Q: The target is a DUF3253 domain-containing protein from Alphaproteobacteria.

Target sequence: MVSEEDARRRQKASLDELILELTEERGADKTVCPSEVARAKRKENWQQLMGEIRVRAVKLADAGQIAIYRKGKPVDPHDFKGVYRLGLPDTE

Starting binder sequence: MSKKEQADKVAREILKVSKNKRLRRIVRRWLKLGIDGWYEAIAYLLRRAKAKYDFSDREKELIDKLIKLFEELAKEEQ

All structures and binding outcomes here are computed predictions, not measurements.

In the first trial, does mutating the binder's Arg22 to Ser compromise binding?

A: No, it is predicted to match the starting design, which remains the incumbent. Arg22, in helix 2, hydrogen-bonds to the backbone of target Glu24. Serine also forms a hydrogen bond with that glutamate, which may be why the shorter side chain suffices.

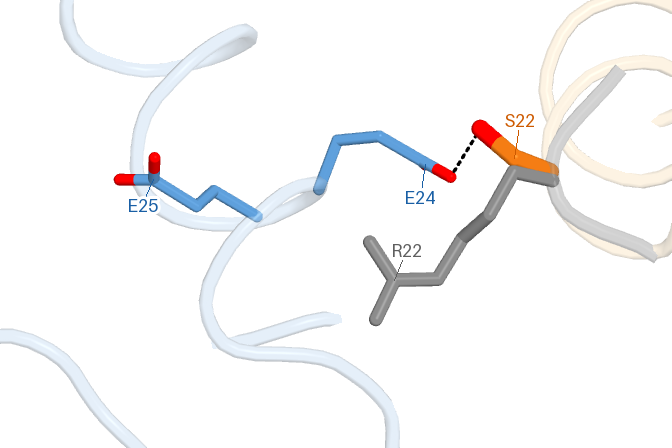
Binder Arg22 to Ser, with the old side chain in gray, the new one in orange, and target Glu24 and Glu25 in blue. These views use one predicted model apiece and draw its polar contacts as dashes; only those that persist from model to model count as bonds in the text.

Q: Could Lys32 to Thr, also in helix 2, cost the binder some of its grip?

A: No, the modeled grip stays as before, and the incumbent is kept. Lysine only grazes target Thr91, and threonine only grazes target Gln65. The pose shifts: binder Trp38 trades target Asp16 for Glu17 and Leu20, binder Leu33 leaves target Ala63, and binder Arg25 loses its hydrogen bond to the target's Glu24 backbone. These changes appear to cancel out.

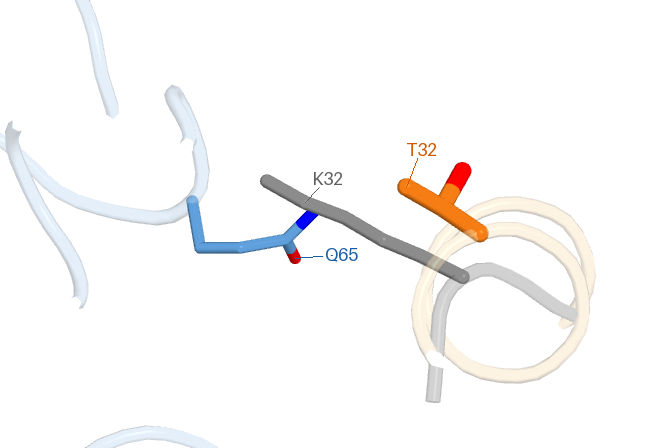
Binder Lys32 to Thr beside target Gln65, with the old binder laid onto the new pose.

Q: How does Arg48 to His, in the binder's helix 3, rate: helps, hurts, or neutral?

A: It hurts predicted binding and is dropped. Arginine lies against target Arg9 and Glu21, bringing its positive charge close to that of Arg9. Histidine touches the same residues without that charge conflict, so the contacts don't explain the loss.

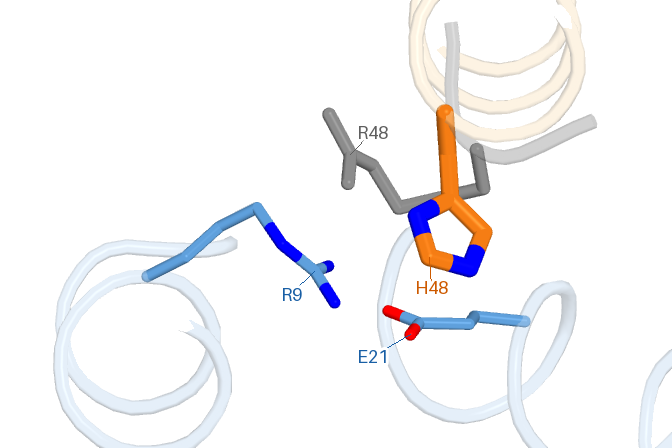
Binder Arg48 to His, with target Arg9 and Glu21.

Q: What consequence does Arg29 to Met, in the binder's helix 2, have for binding?

A: Binding is predicted to weaken, so arginine stays. It forms a salt bridge with target Glu24 and hydrogen bonds with Gln65, in a target loop. Methionine replaces these with a nonpolar contact to target Leu20. The pose also shifts, and among other changes binder Trp38 leaves target Leu60 for Glu17 and Leu20. At this stage, Arg29's polar contacts probably help hold the binder in position.

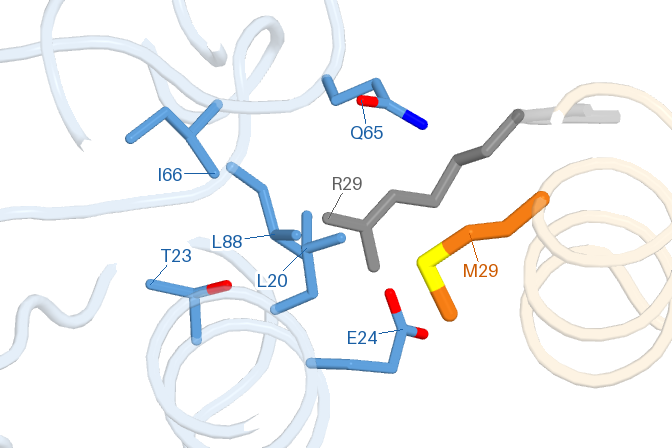
Binder Arg29 to Met, with target residues including Leu20, Glu24 and Gln65.

Q: Is binder Arg48 to Glu tolerated without loss of affinity?

A: Yes, with predicted affinity about unchanged, so the incumbent stands. Glutamate gives up the contacts with target Arg9 and Glu21 and sits near target Glu25, exchanging one like-charge pairing for another. As the pose shifts, binder Glu40 meets target Arg9, and binder Trp38 moves from target Asp16 to Glu17 and Leu20, perhaps offsetting the losses.

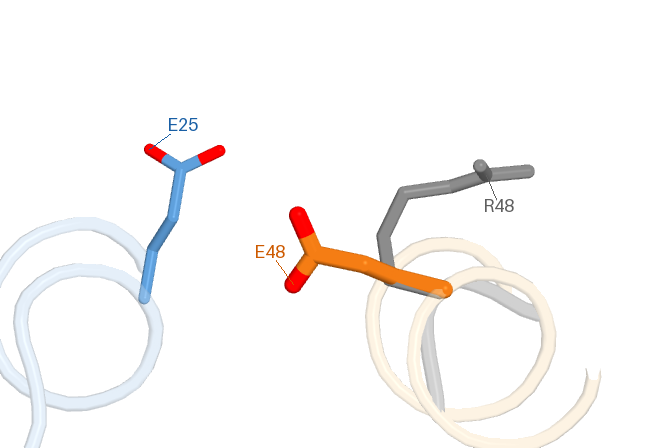
Binder Arg48 to Glu beside target Glu25, with the old binder laid onto the new pose.

Q: Up, down, or flat: where does binding go with Arg25 to Glu, in the binder's helix 2?

A: Down, steeply, in the prediction, and the mutation is discarded. Arg25 makes a salt bridge with target Glu24, hydrogen-bonds to its backbone, and rests against both it and target Leu88. Glutamate keeps only a faint contact with Glu24. Reversing the charge likely turns an attraction into a repulsion.

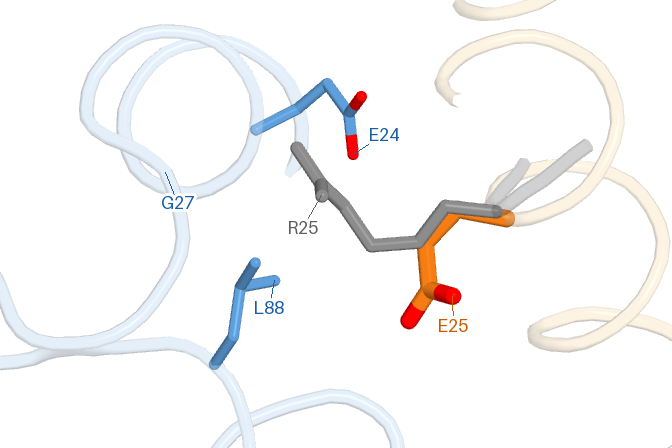
Binder Arg25 to Glu, with target Glu24, Gly27 and Leu88.

Q: Does binder Arg29 to Phe compromise binding relative to the incumbent?

A: Yes, it is predicted to do so severely, and the incumbent holds. The variant has no reliable modeled pose, so its contacts are unknown. A rigid, nonpolar ring cannot reproduce arginine's salt bridge to target Glu24 or its side-chain hydrogen bonding to target Gln65, and may be harder to accommodate than flexible methionine.

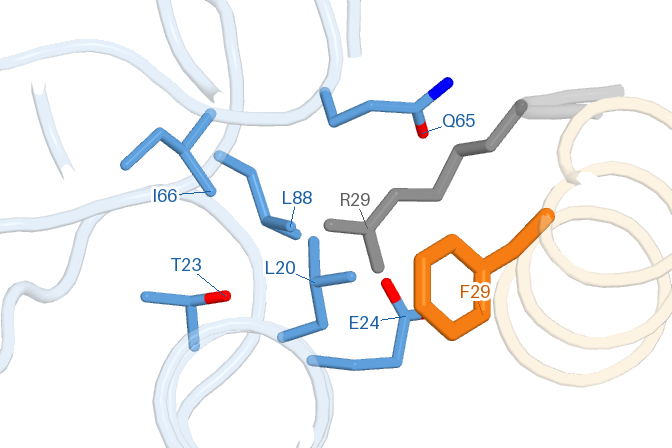
Binder Arg29 to Phe, with target residues including Glu24, Gln65 and Leu88.

Q: Could Arg48 to Val loosen the binder's grip on the target?

A: No, the predicted grip tightens, and this variant becomes the incumbent. Valine keeps arginine's packing against target Arg9 and Glu21 without placing a positive charge beside Arg9, and binder Lys52 gains a salt bridge to target Glu25. Removing the positive charge can't be the whole story, since histidine and glutamate bring no gain. A compact nonpolar side chain may simply fit better.

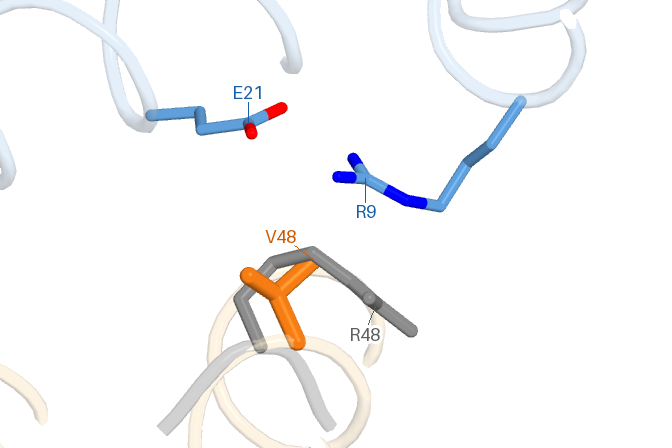
Binder Arg48 to Val, with target Arg9 and Glu21.

Q: Rate Trp38 to Pro, in a binder loop: helps, hurts, or neutral?

A: It hurts, by the prediction, so tryptophan is retained. Its broad ring covers target Asp16, Leu60 and Ala63, whereas proline merely brushes target Gln65. Binder Arg25 also loses its packing and backbone hydrogen bond with target Glu24, and binder Arg29 its hydrogen bond to target Thr23. Proline probably leaves the patch uncovered and may also constrain the loop.

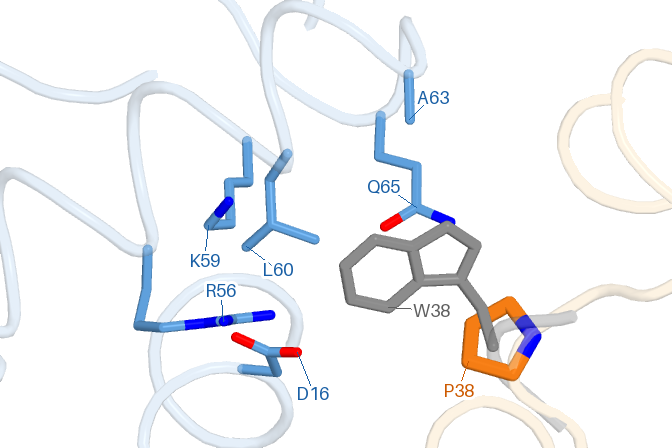
Binder Trp38 to Pro, with target residues including Asp16, Leu60, Ala63 and Gln65.

Q: What does Leu33 to Ala, in the binder's helix 2, do to binding?

A: Computed binding becomes stronger, and Ala33 joins Val48 in the incumbent. Leucine presses against target Ala63 and Gln65, while alanine hardly reaches them, so the contacts alone don't account for the gain. Alanine favors helices and might relieve crowding near this target loop, but that is conjecture.

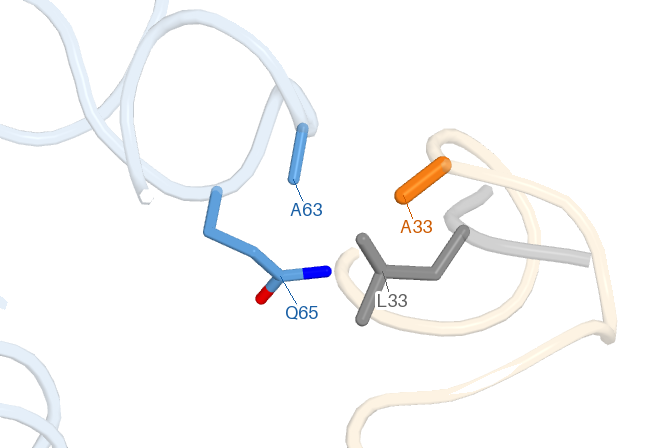
Binder Leu33 to Ala, with target Ala63 and Gln65.

Q: Can the binder take Ile42 to Arg, in helix 3, without losing affinity?

A: Yes, and predicted affinity even improves greatly, making this the incumbent. Isoleucine scarcely reaches target Gln65, but the longer, polar arginine hydrogen-bonds to it, and so now does binder Trp30. Binder Arg22 gains a salt bridge to target Glu24, although binder Arg25 loses its packing there. Binder Arg29 settles against target Pro89 and gives up hydrogen bonds to target Thr23 and Gln65. The benefit plausibly comes from this wider rearrangement as well as the new bond.

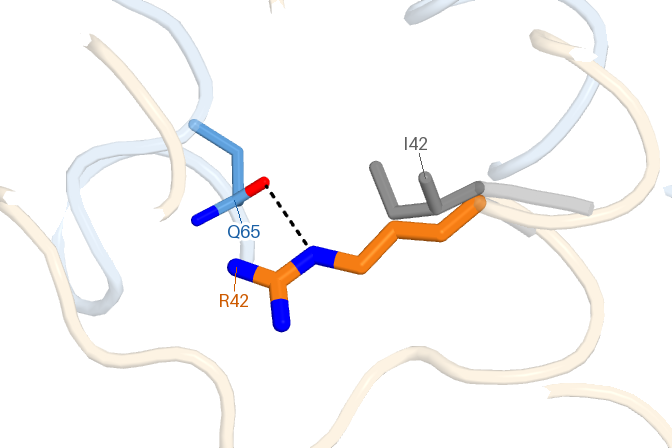
Binder Ile42 to Arg, with target Gln65.

Q: Does Tyr44 to Arg, in the binder's helix 3, send binding up, send it down, or leave it flat?

A: Predicted binding goes far down, and the incumbent is unchanged. Tyrosine lies across target Arg9, Ala13, Glu17 and Glu21, hydrogen-bonding to Arg9 and Glu21. The arginine variant cannot be placed with confidence. Losing the ring and putting a positive charge near target Arg9 are possible causes.

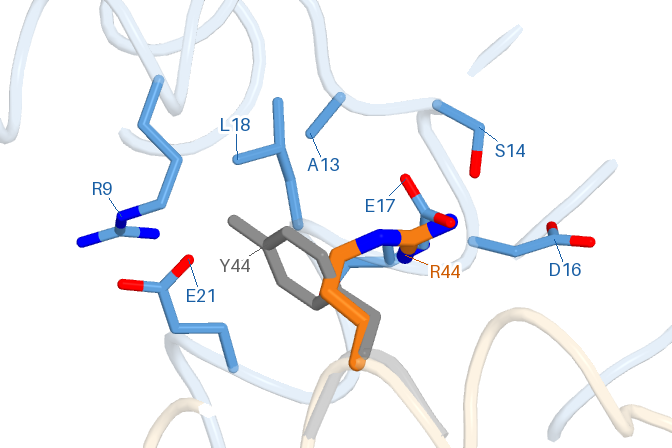
Binder Tyr44 to Arg, laid onto the earlier design's pose, with target residues including Arg9, Ala13, Glu17 and Glu21.

Q: Is binding compromised by binder Trp38 to Met?

A: No, it is expected to match the incumbent, which keeps tryptophan. The ring contacts target Asp16, Lys59, Leu60 and Ala63, while methionine contacts target Leu60 and Gln65. Binder Arg29 gains packing with Gln65, but binder Ala33 leaves target Gly64 and binder Ala41 leaves target Asp16 and Glu17. Unlike proline, methionine still reaches Leu60, suggesting that this hydrophobic contact matters more than the ring itself.

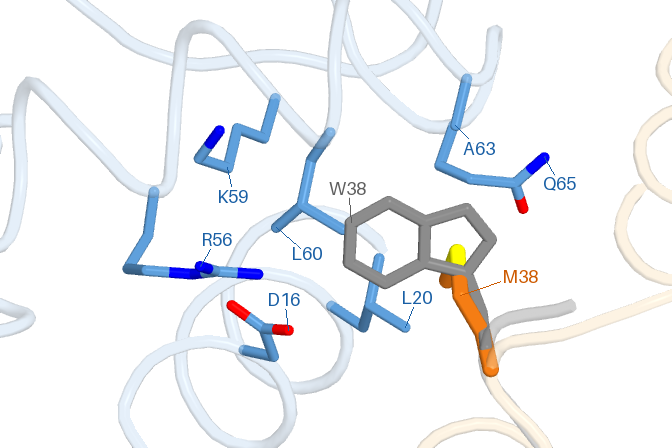
Binder Trp38 to Met, with target residues including Asp16, Lys59, Leu60, Ala63 and Gln65.

Q: Could Glu40 to Lys, in helix 3, cost the binder any grip?

A: No, the computed grip is much the same, and the mutation isn't carried forward. Both side chains only skim target Glu17. Lysine might seem a better partner for that acid, but it forms no salt bridge, presumably because the position is too peripheral.

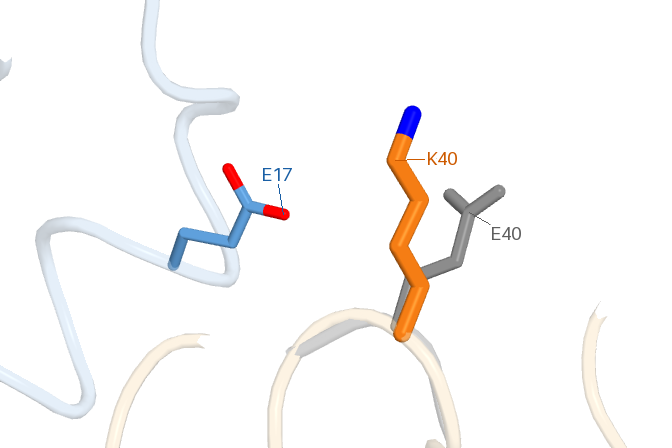
Binder Glu40 to Lys, with target Glu17.

Q: Is binder Tyr44 to Glu helpful, harmful, or neutral?

A: Harmful to predicted binding, so tyrosine remains. Glutamate makes a salt bridge with target Arg9, but loses tyrosine's packing against target Arg9, Ala13 and Glu21, along with the hydrogen bond to Glu21. It still touches target Glu17, now with like charges close together. The new ion pair apparently cannot make up for the ring.

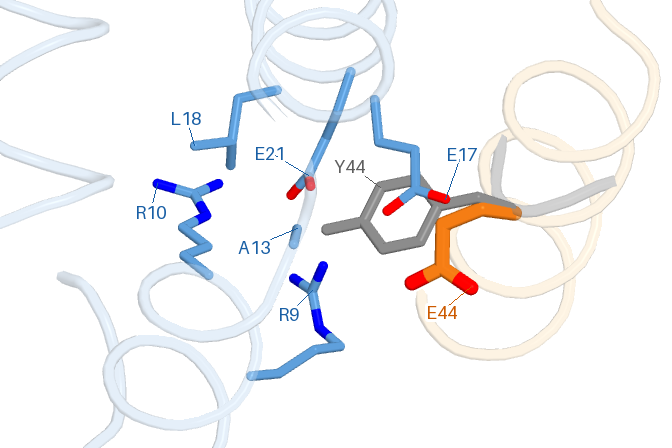
Binder Tyr44 to Glu, with target residues including Arg9, Ala13, Glu17 and Glu21.

Q: What is the consequence for binding of binder Arg29 to Leu?

A: Essentially none is predicted, and the incumbent stays. Leucine loses the salt bridge to target Glu24 but keeps the contact with target Pro89, while binder Lys52 gains packing against target Glu25. The methionine and phenylalanine trials start from an earlier design, in which Arg29 also bonds to target Gln65. With binder Arg42 and Trp30 now holding Gln65, and binder Arg22 paired with Glu24, arginine may be less necessary here. Both the side chain and its surroundings differ, though, so the cause isn't isolated.

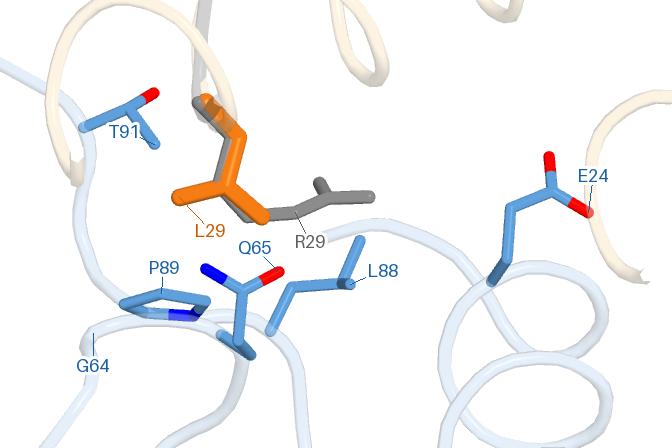
Binder Arg29 to Leu, with target residues including Glu24, Gln65 and Pro89.

Q: Is binder Glu40 to Leu tolerated with no loss of affinity?

A: Yes, modeled affinity is about unchanged, and the incumbent keeps glutamate. Leucine likewise makes only glancing contact with target Glu17. Acidic, basic and nonpolar side chains all fare alike here, which suggests the position contributes little.

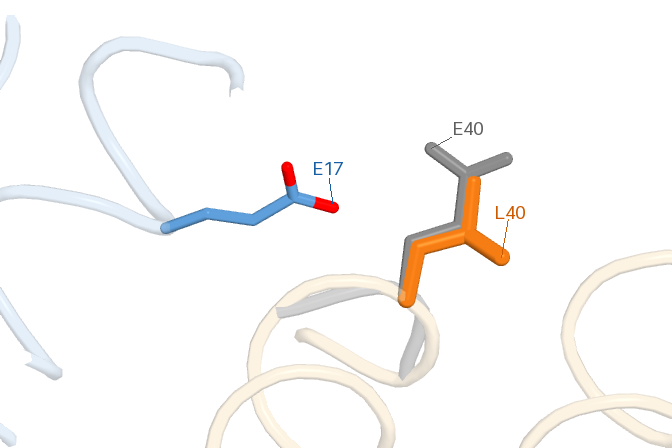
Binder Glu40 to Leu, with target Glu17.

Q: Which design is best overall?

A: The one carrying Leu33 to Ala, Ile42 to Arg and Arg48 to Val. It is predicted to bind far better than the start, with a confidently modeled interface.

Its sequence is: MSKKEQADKVAREILKVSKNKRLRRIVRRWLKAGIDGWYEARAYLLRVAKAKYDFSDREKELIDKLIKLFEELAKEEQ

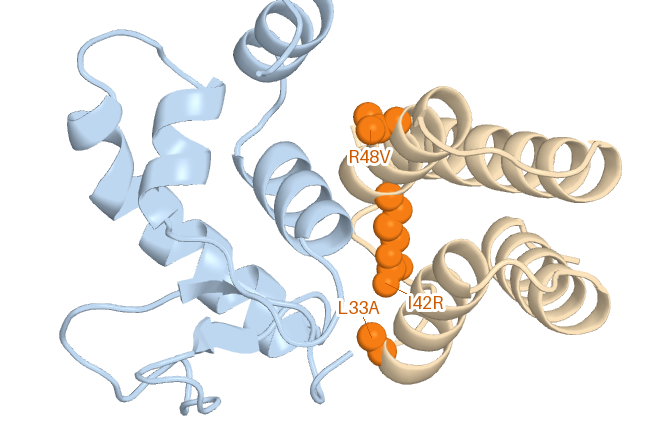
The whole final complex, with the target in pale blue, the binder in pale orange, and the side chains that differ from the start as orange spheres.

Q: What does this target want from a binder?

A: The predictions favor positive charge around target Glu24, especially arginine at binder position 25, and hydrogen-bond partners for target Gln65, supplied by binder Arg42 and Trp30. They favor tyrosine at binder position 44, spanning the target helix from Arg9 to Glu21, and a hydrophobic side chain at binder position 38 long enough to reach target Leu60, either tryptophan or methionine. Small nonpolar residues do best among those tried at binder positions 33 and 48, alanine and valine respectively.

Binder positions 22, 32 and 40 tolerate the mutations tried, though Ser22 is assessed only before Arg22 gains its salt bridge. Position 29 prefers arginine to methionine or phenylalanine in the starting design, yet accepts leucine in the final one. In the binder, the predictions argue against an acid at 25, proline at 38, histidine at 48, and trading the ring at 44 for a charge of either sign.